# Nanobody mutations against thioredoxin

The target is thioredoxin from Neoptera: MPHLIQDSNDLKNQLKEAGAKLVVIDFFATWCGPCKIIAPRLEELAKEYEGRVVVLKVDVDECEDIAMEYNISSMPTFVFIKGSQQIYSFAGANPEKLADYVEKNA

The starting nanobody, numbered sequentially along its chain: QVQLVESGGGLVQPGGSLRLSCAASGFTFSRRRMTWVRQAPGKGPEWIAVITASGITYRTDSTKGRFTISRDNAKNTLYLQMTSLKPEDTALYYCAKLGVYGGEIDYRGPGTQVTVSS

Structure prediction before any mutation:
């Protein structure tokens, strides 16, 4: 299931625990309609790839420092990390693109 | 009492630009997150952009970077710079004050009409 990031330390710990697994970070806000629309698809993917993919969620209002670190300006934004390196990033509520990137990199 | 009054709308040709303004009063403008929302005929409301009290901005991907939100805290004014306007941008544009901690709109203005047509 997606993990809601509490602060920078939580994010660092989750990235360490992920090891070599694909990490998908969903940057969202509660006022962002498209973010709400794509959330069920992200949950489906988190369940489908449980144990293989780590799915994290960052509320940009609660974690402004993390959002600034990742230069988030459009929402939703999905950041893909593998082996401690960001390998992809895209903005927009595109459920097919989200699924494709997860499948290709899991 | 909270007031938000939008201005700067009007008729514009495709490819044109407009700057919308929103004059705010009745609250501490500099401490609140502000947003622009649009509503086209027969459609639900669509958030466009948000600016935080600290000036960090977020925008909907759907406008593909054509719209920029900004604020002038000294003038208690919110702006939306719109460029490369398209007919599908035709809508009522209104500014709104977001809640302190939630994603809910606390108050919205009456809006200003933007019509993009030849």

All structures and binding outcomes here come from computational prediction, not from measurement.

1. Does p.Tyr58Ile give a binder at least as good as the starting design? No, it is predicted to fall far short. The binder's Tyr58, in CDR2, lies against target Trp31, Val60, Ile72 and Met75, whereas the isoleucine variant has no reliable modelled pose. A shorter, branched side chain probably cannot span this hydrophobic patch as the ring does. The starting design remains the current lead.

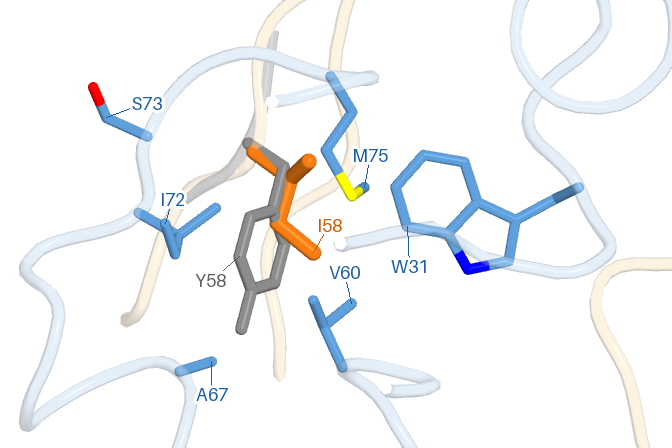
The p.Tyr58Ile variant is laid onto the earlier pose near target Trp31, Val60, Ile72 and Met75, with the old side chain gray, the new one orange and target residues blue. Throughout, dashed lines are the polar contacts of just the one model drawn; the text goes by what most predictions agree on, which may be fewer bonds.

2. Would p.Val50Phe + p.Gly103Phe be a step backward? Yes, predicted binding worsens sharply. In the current lead, Val50 in CDR2 rests against target Trp31, and the backbone of Gly103 in CDR3 hydrogen-bonds to target Thr30. With both phenylalanines, the binder cannot be placed with confidence. Crowding is plausible, but this variant cannot show which ring is responsible.

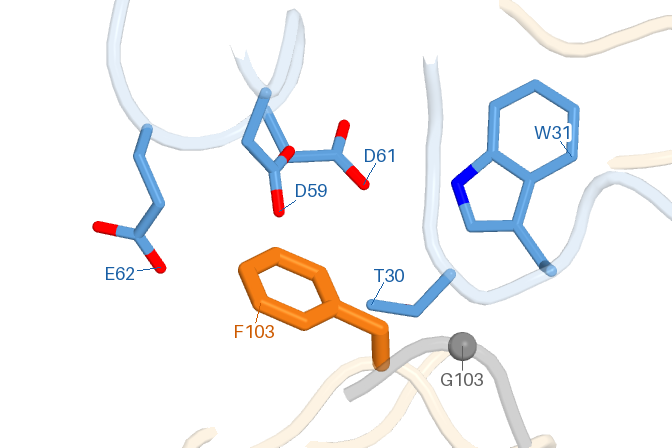
The p.Gly103Phe site is shown with target Thr30, Trp31 and Asp59.

3. What verdict describes the predicted effect of p.Arg33Lys + p.Gly103Ile on binding? Decline, and a steep one. In CDR1, Lys33 keeps arginine's salt bridge to target Asp61 but loses its packing there. Binder Ile103 only grazes target Thr30 and Trp31, without glycine's backbone hydrogen bond. Binder Ser54 and Ile56 also let go of target Glu64, suggesting a wider shift that either mutation could have caused.

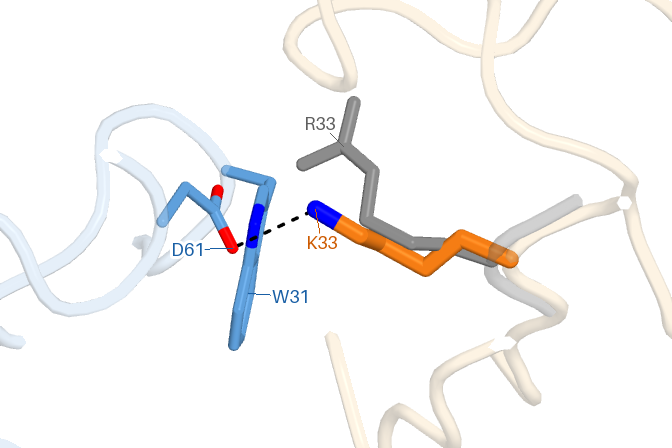
The p.Arg33Lys mutation appears beside target Trp31 and Asp61.

4. What is the expected outcome of p.Arg33Trp? Probably much weaker binding. Binder Arg33 both lies against target Asp61 and pairs with its negative charge, while the tryptophan variant finds no convincing placement. A bulky, neutral ring cannot form that salt bridge, which may account for the loss.

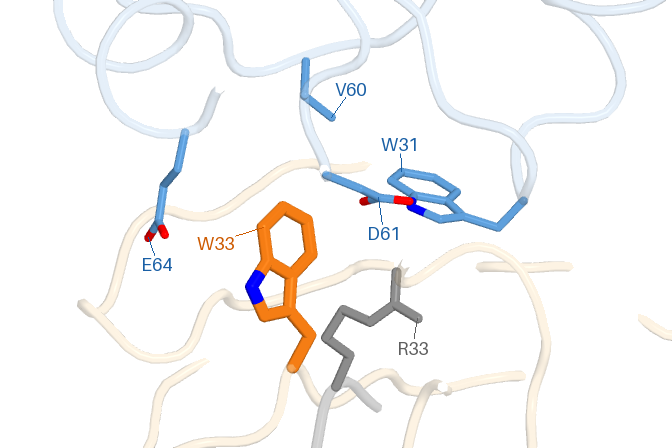
The p.Arg33Trp site is drawn with target Trp31, Val60, Asp61 and Glu64.

5. Is binding worse or better with p.Ser54Thr + p.Leu98Val? Far worse, in the prediction. Ser54 in CDR2 hydrogen-bonds to target Glu64, and Leu98 in CDR3 touches target Trp31. After the mutations, the pose is too uncertain to read. Valine may be too short, or threonine's extra methyl may disturb the hydrogen bond, but the two effects cannot be separated.

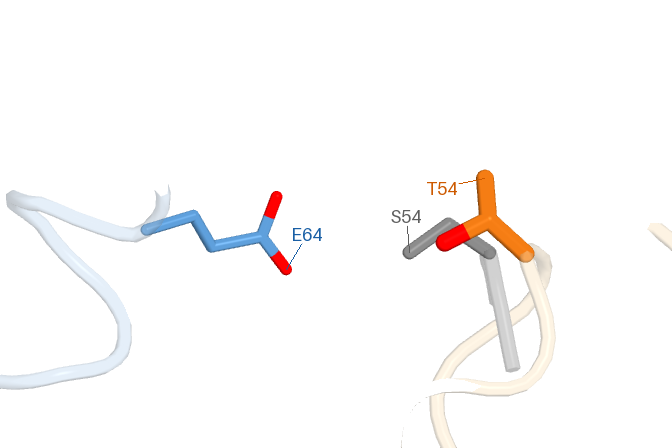
The p.Ser54Thr mutation is shown with target Glu64.

6. Should p.Tyr58Val be expected to leave binding intact, or change it? Change it, much for the worse, according to the model. The binder gives up the ring that meets target Trp31, Val60, Ile72 and Met75, and no dependable pose emerges. As with isoleucine, hydrophobic character alone seems insufficient here.

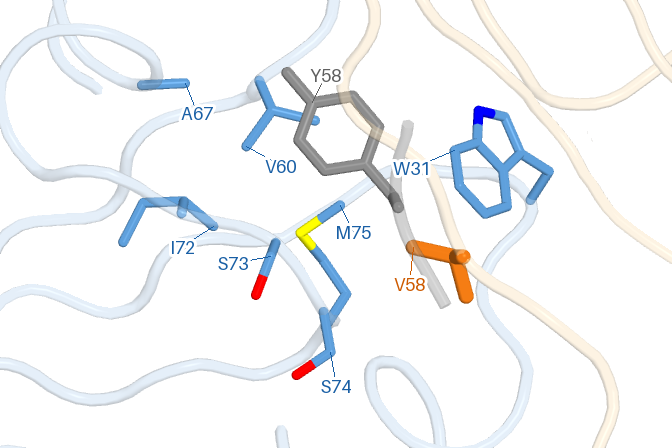
The p.Tyr58Val site appears among target Trp31, Val60, Ile72 and Met75.

7. Does p.Ile56Met at least match the current lead? Yes, and it is predicted to surpass it. This CDR2 residue lies against target Glu64 and Met68 both before and after, so its partners do not explain the gain. Flexible, unbranched methionine may simply fit this helical surface more comfortably. The variant becomes the current lead.

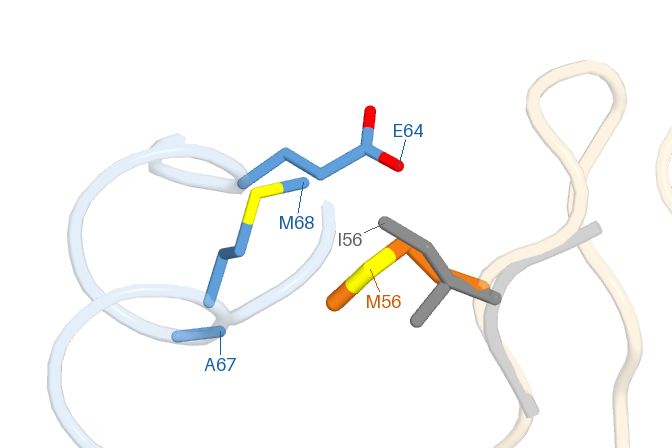
The p.Ile56Met mutation is drawn with target Glu64, Ala67 and Met68.

8. Would p.Thr57Pro set the binder back? Yes, modelled binding deteriorates greatly. Thr57 in CDR2 only brushes target Ile72 and Ser73, yet the proline variant cannot be positioned reliably. Proline restricts the backbone and removes its amide hydrogen, so it may distort the segment that presents the binder's Tyr58 and Arg59.

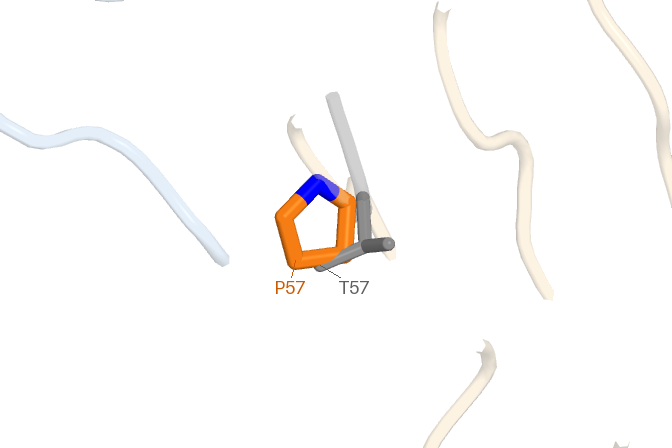
The p.Thr57Pro site is shown, with no target residue near enough to draw.

9. What does p.Arg32Tyr + p.Tyr101Lys bring to predicted binding? Improvement. Neither position 32 in CDR1 nor position 101 in CDR3 touches the target consistently, before or after. The contacts therefore offer no explanation, and neither mutation can be credited alone. Both join Met56 in the current lead.

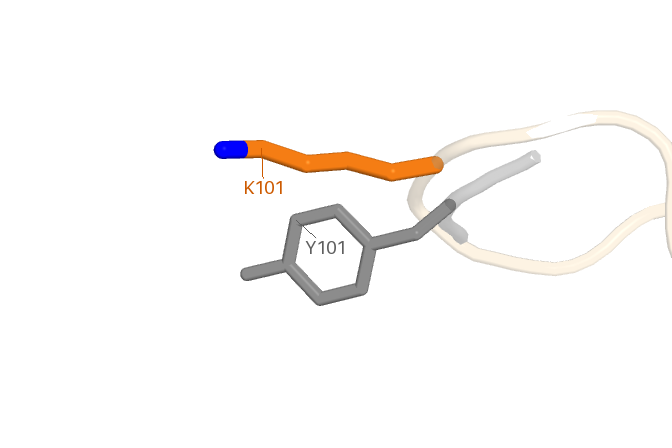
The p.Tyr101Lys site is shown, with no target residue within drawing range.

10. What outcome is expected from p.Tyr58Phe? Probably diminished binding. The binder's ring still meets target Trp31, Val60 and Met75, but trades Ile72 for Ala67. Binder Thr52 gains packing against target Glu64, and binder Asp61 gains a backbone hydrogen bond to target Met75. However, binder Trp47, Ser54 and Leu98 lose their respective contacts with target Cys32, Glu64 and Trp31. The setback is milder than with isoleucine or valine, suggesting that the ring does much of the work while the hydroxyl helps seat it.

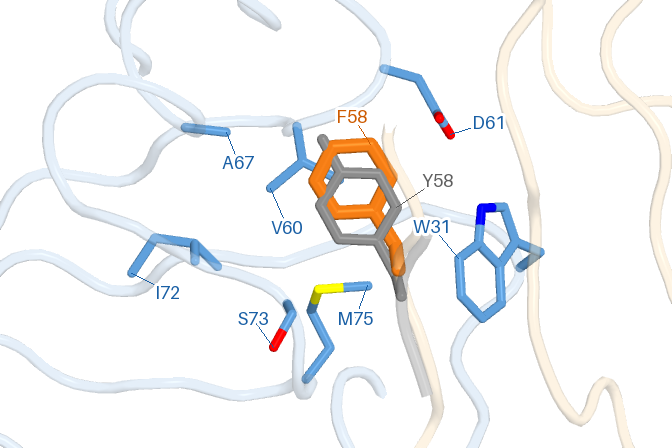
The p.Tyr58Phe mutation appears with target Trp31, Val60, Ala67, Ile72 and Met75.

11. Does p.Leu98Glu make binding worse or better? Much worse, as computed. Binder Leu98 sits against target Trp31, and glutamate leaves the complex without a trustworthy arrangement. Putting a carboxylate against a largely nonpolar ring probably costs hydration and returns little.

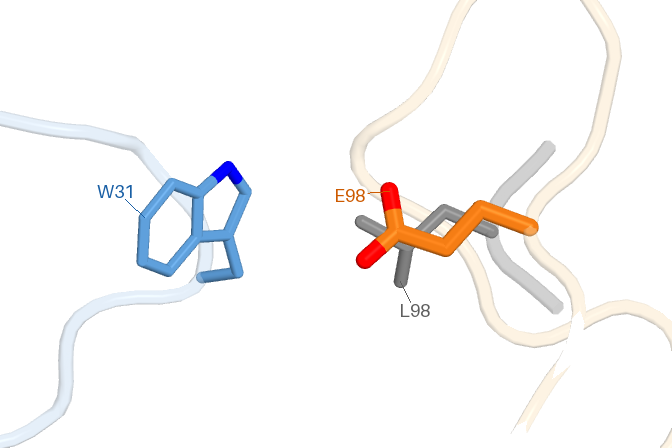
The p.Leu98Glu site is shown beside target Trp31.

12. Will p.Gly103Trp preserve binding or alter it? It is predicted to weaken it severely. Binder Gly103 approaches closely enough for its backbone to hydrogen-bond to target Thr30, whereas the tryptophan variant has no well-defined pose. This single mutation suggests that the loop needs glycine's small size or its backbone freedom.

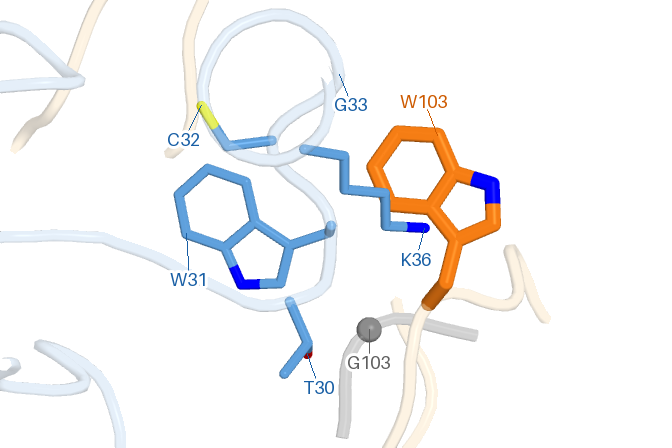
The p.Gly103Trp mutation is drawn with target Thr30, Trp31, Cys32 and Lys36.

13. Does p.Arg59Thr clear the bar set by the current lead? No, its predicted binding misses by a wide margin. Arg59 in CDR2 forms backbone-to-backbone hydrogen bonds with target Ser73 and Met75, and threonine keeps only the link to Ser73. Binder Tyr58 gains contact with target Ser73, but binder Leu98 leaves target Trp31. Threonine branches close to the main chain and may shift it, so even backbone pairing can depend on the side chain.

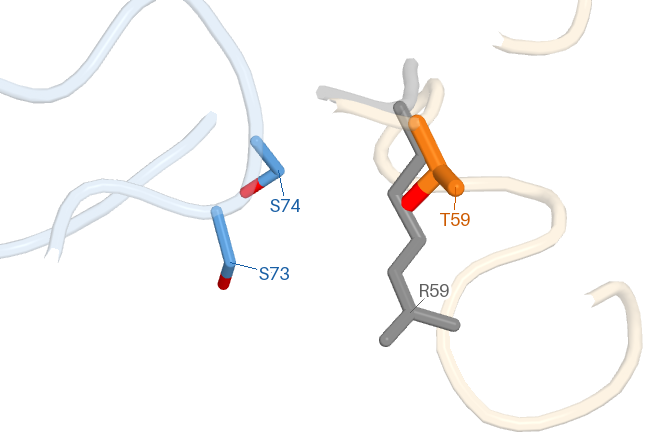
The p.Arg59Thr site appears with target Ser73 and Ser74.

14. Is p.Gly103Glu a step backward? Yes, a large one in the prediction. Binder Glu103 keeps the backbone hydrogen bond to target Thr30 and even adds packing there, but binder Leu98 loses target Trp31. Accommodating a side chain may displace CDR3, which would fit the poor results of the variants carrying phenylalanine, isoleucine or tryptophan here.

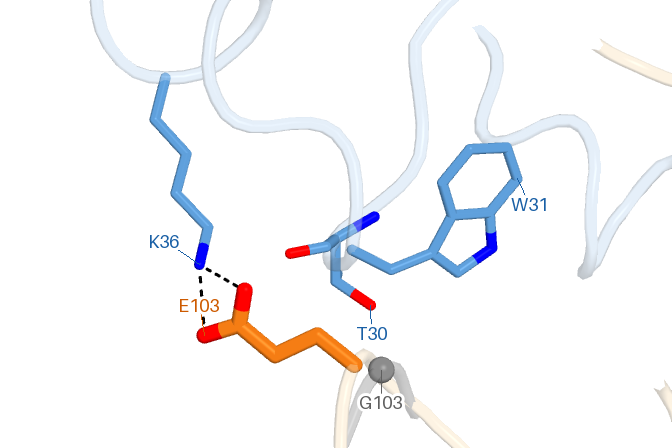
The p.Gly103Glu mutation is shown with target Thr30, Trp31 and Lys36.

15. Which verdict sums up the modelled effect of p.Thr52Leu? Improvement. Thr52 in CDR2 hardly reaches target Glu64, while leucine settles against it, plausibly along the nonpolar part of its side chain. Binder Met56 gives up its own contact with that glutamate, but binder Tyr58 gains target Ser73, and the backbone of binder Asp61 hydrogen-bonds to that of target Met75. Leu52 is carried into the current lead.

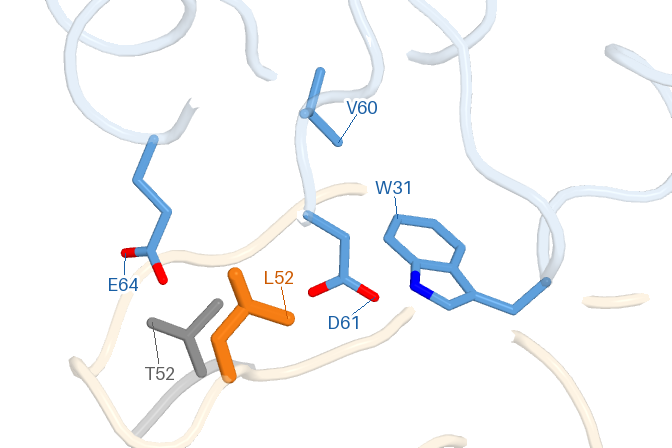
The p.Thr52Leu site is drawn with target Trp31, Val60, Asp61 and Glu64.

16. What binding outcome is expected of p.Val50Tyr? Probably a large loss. Binder Tyr50 stays against target Trp31 and adds packing and a hydrogen bond with target Asp61. Yet the binder's own Asp61 loses its backbone bond to target Met75, and binder Leu98 and Gly103 lose target Trp31 and Thr30, respectively. The larger ring may wedge the surfaces apart, consistent with the earlier variant containing Phe50.

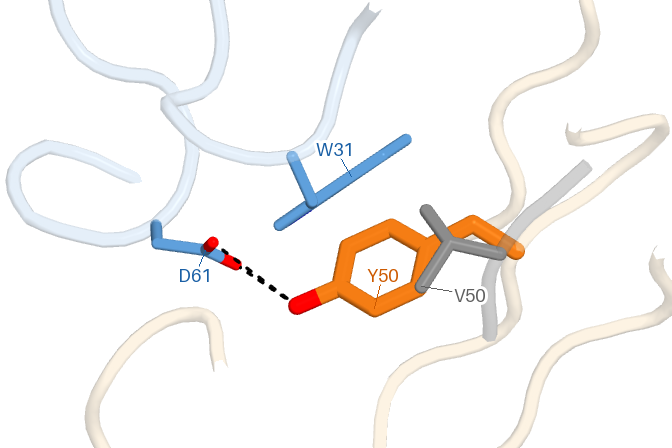
The p.Val50Tyr mutation appears beside target Trp31 and Asp61.

The best design overall carries p.Arg32Tyr + p.Thr52Leu + p.Ile56Met + p.Tyr101Lys. It has a confidently modelled interface and is predicted to bind far better than the starting nanobody.

Its sequence is: QVQLVESGGGLVQPGGSLRLSCAASGFTFSRYRMTWVRQAPGKGPEWIAVILASGMTYRTDSTKGRFTISRDNAKNTLYLQMTSLKPEDTALYYCAKLGVKGGEIDYRGPGTQVTVSS

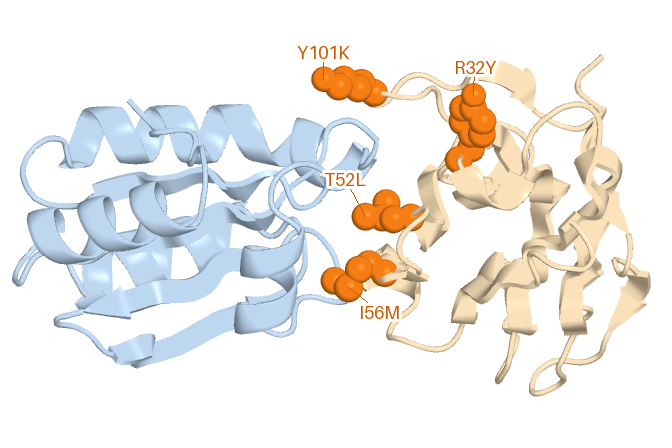
The whole final complex is shown with the target pale blue, the binder pale orange and side chains that differ from the start as orange spheres.

Against this target, the predictions favor a binder that surrounds target Trp31 with nonpolar and aromatic side chains: framework Trp47, a compact Val50, Leu98 and Tyr58, where tyrosine outperforms even phenylalanine. They also favor binder Arg33 opposite target Asp61 and binder Ser54 opposite target Glu64. Backbone hydrogen bonds complete the interface, from binder Arg59 and Asp61 to the target's Ser73–Met75 loop and from binder Gly103 to target Thr30.

Predicted gains come from longer hydrophobic side chains, Leu52 and Met56, facing target Glu64 and Met68, and from the unexplained pairing of binder Tyr32 and Lys101. In the binder, the predictions argue against aliphatic residues at 58, an aromatic ring at 50 or 33, a negative charge at 98, proline at 57, threonine at 59 and larger residues in place of Gly103. A new local contact can be a poor bargain when it costs established ones around target Trp31.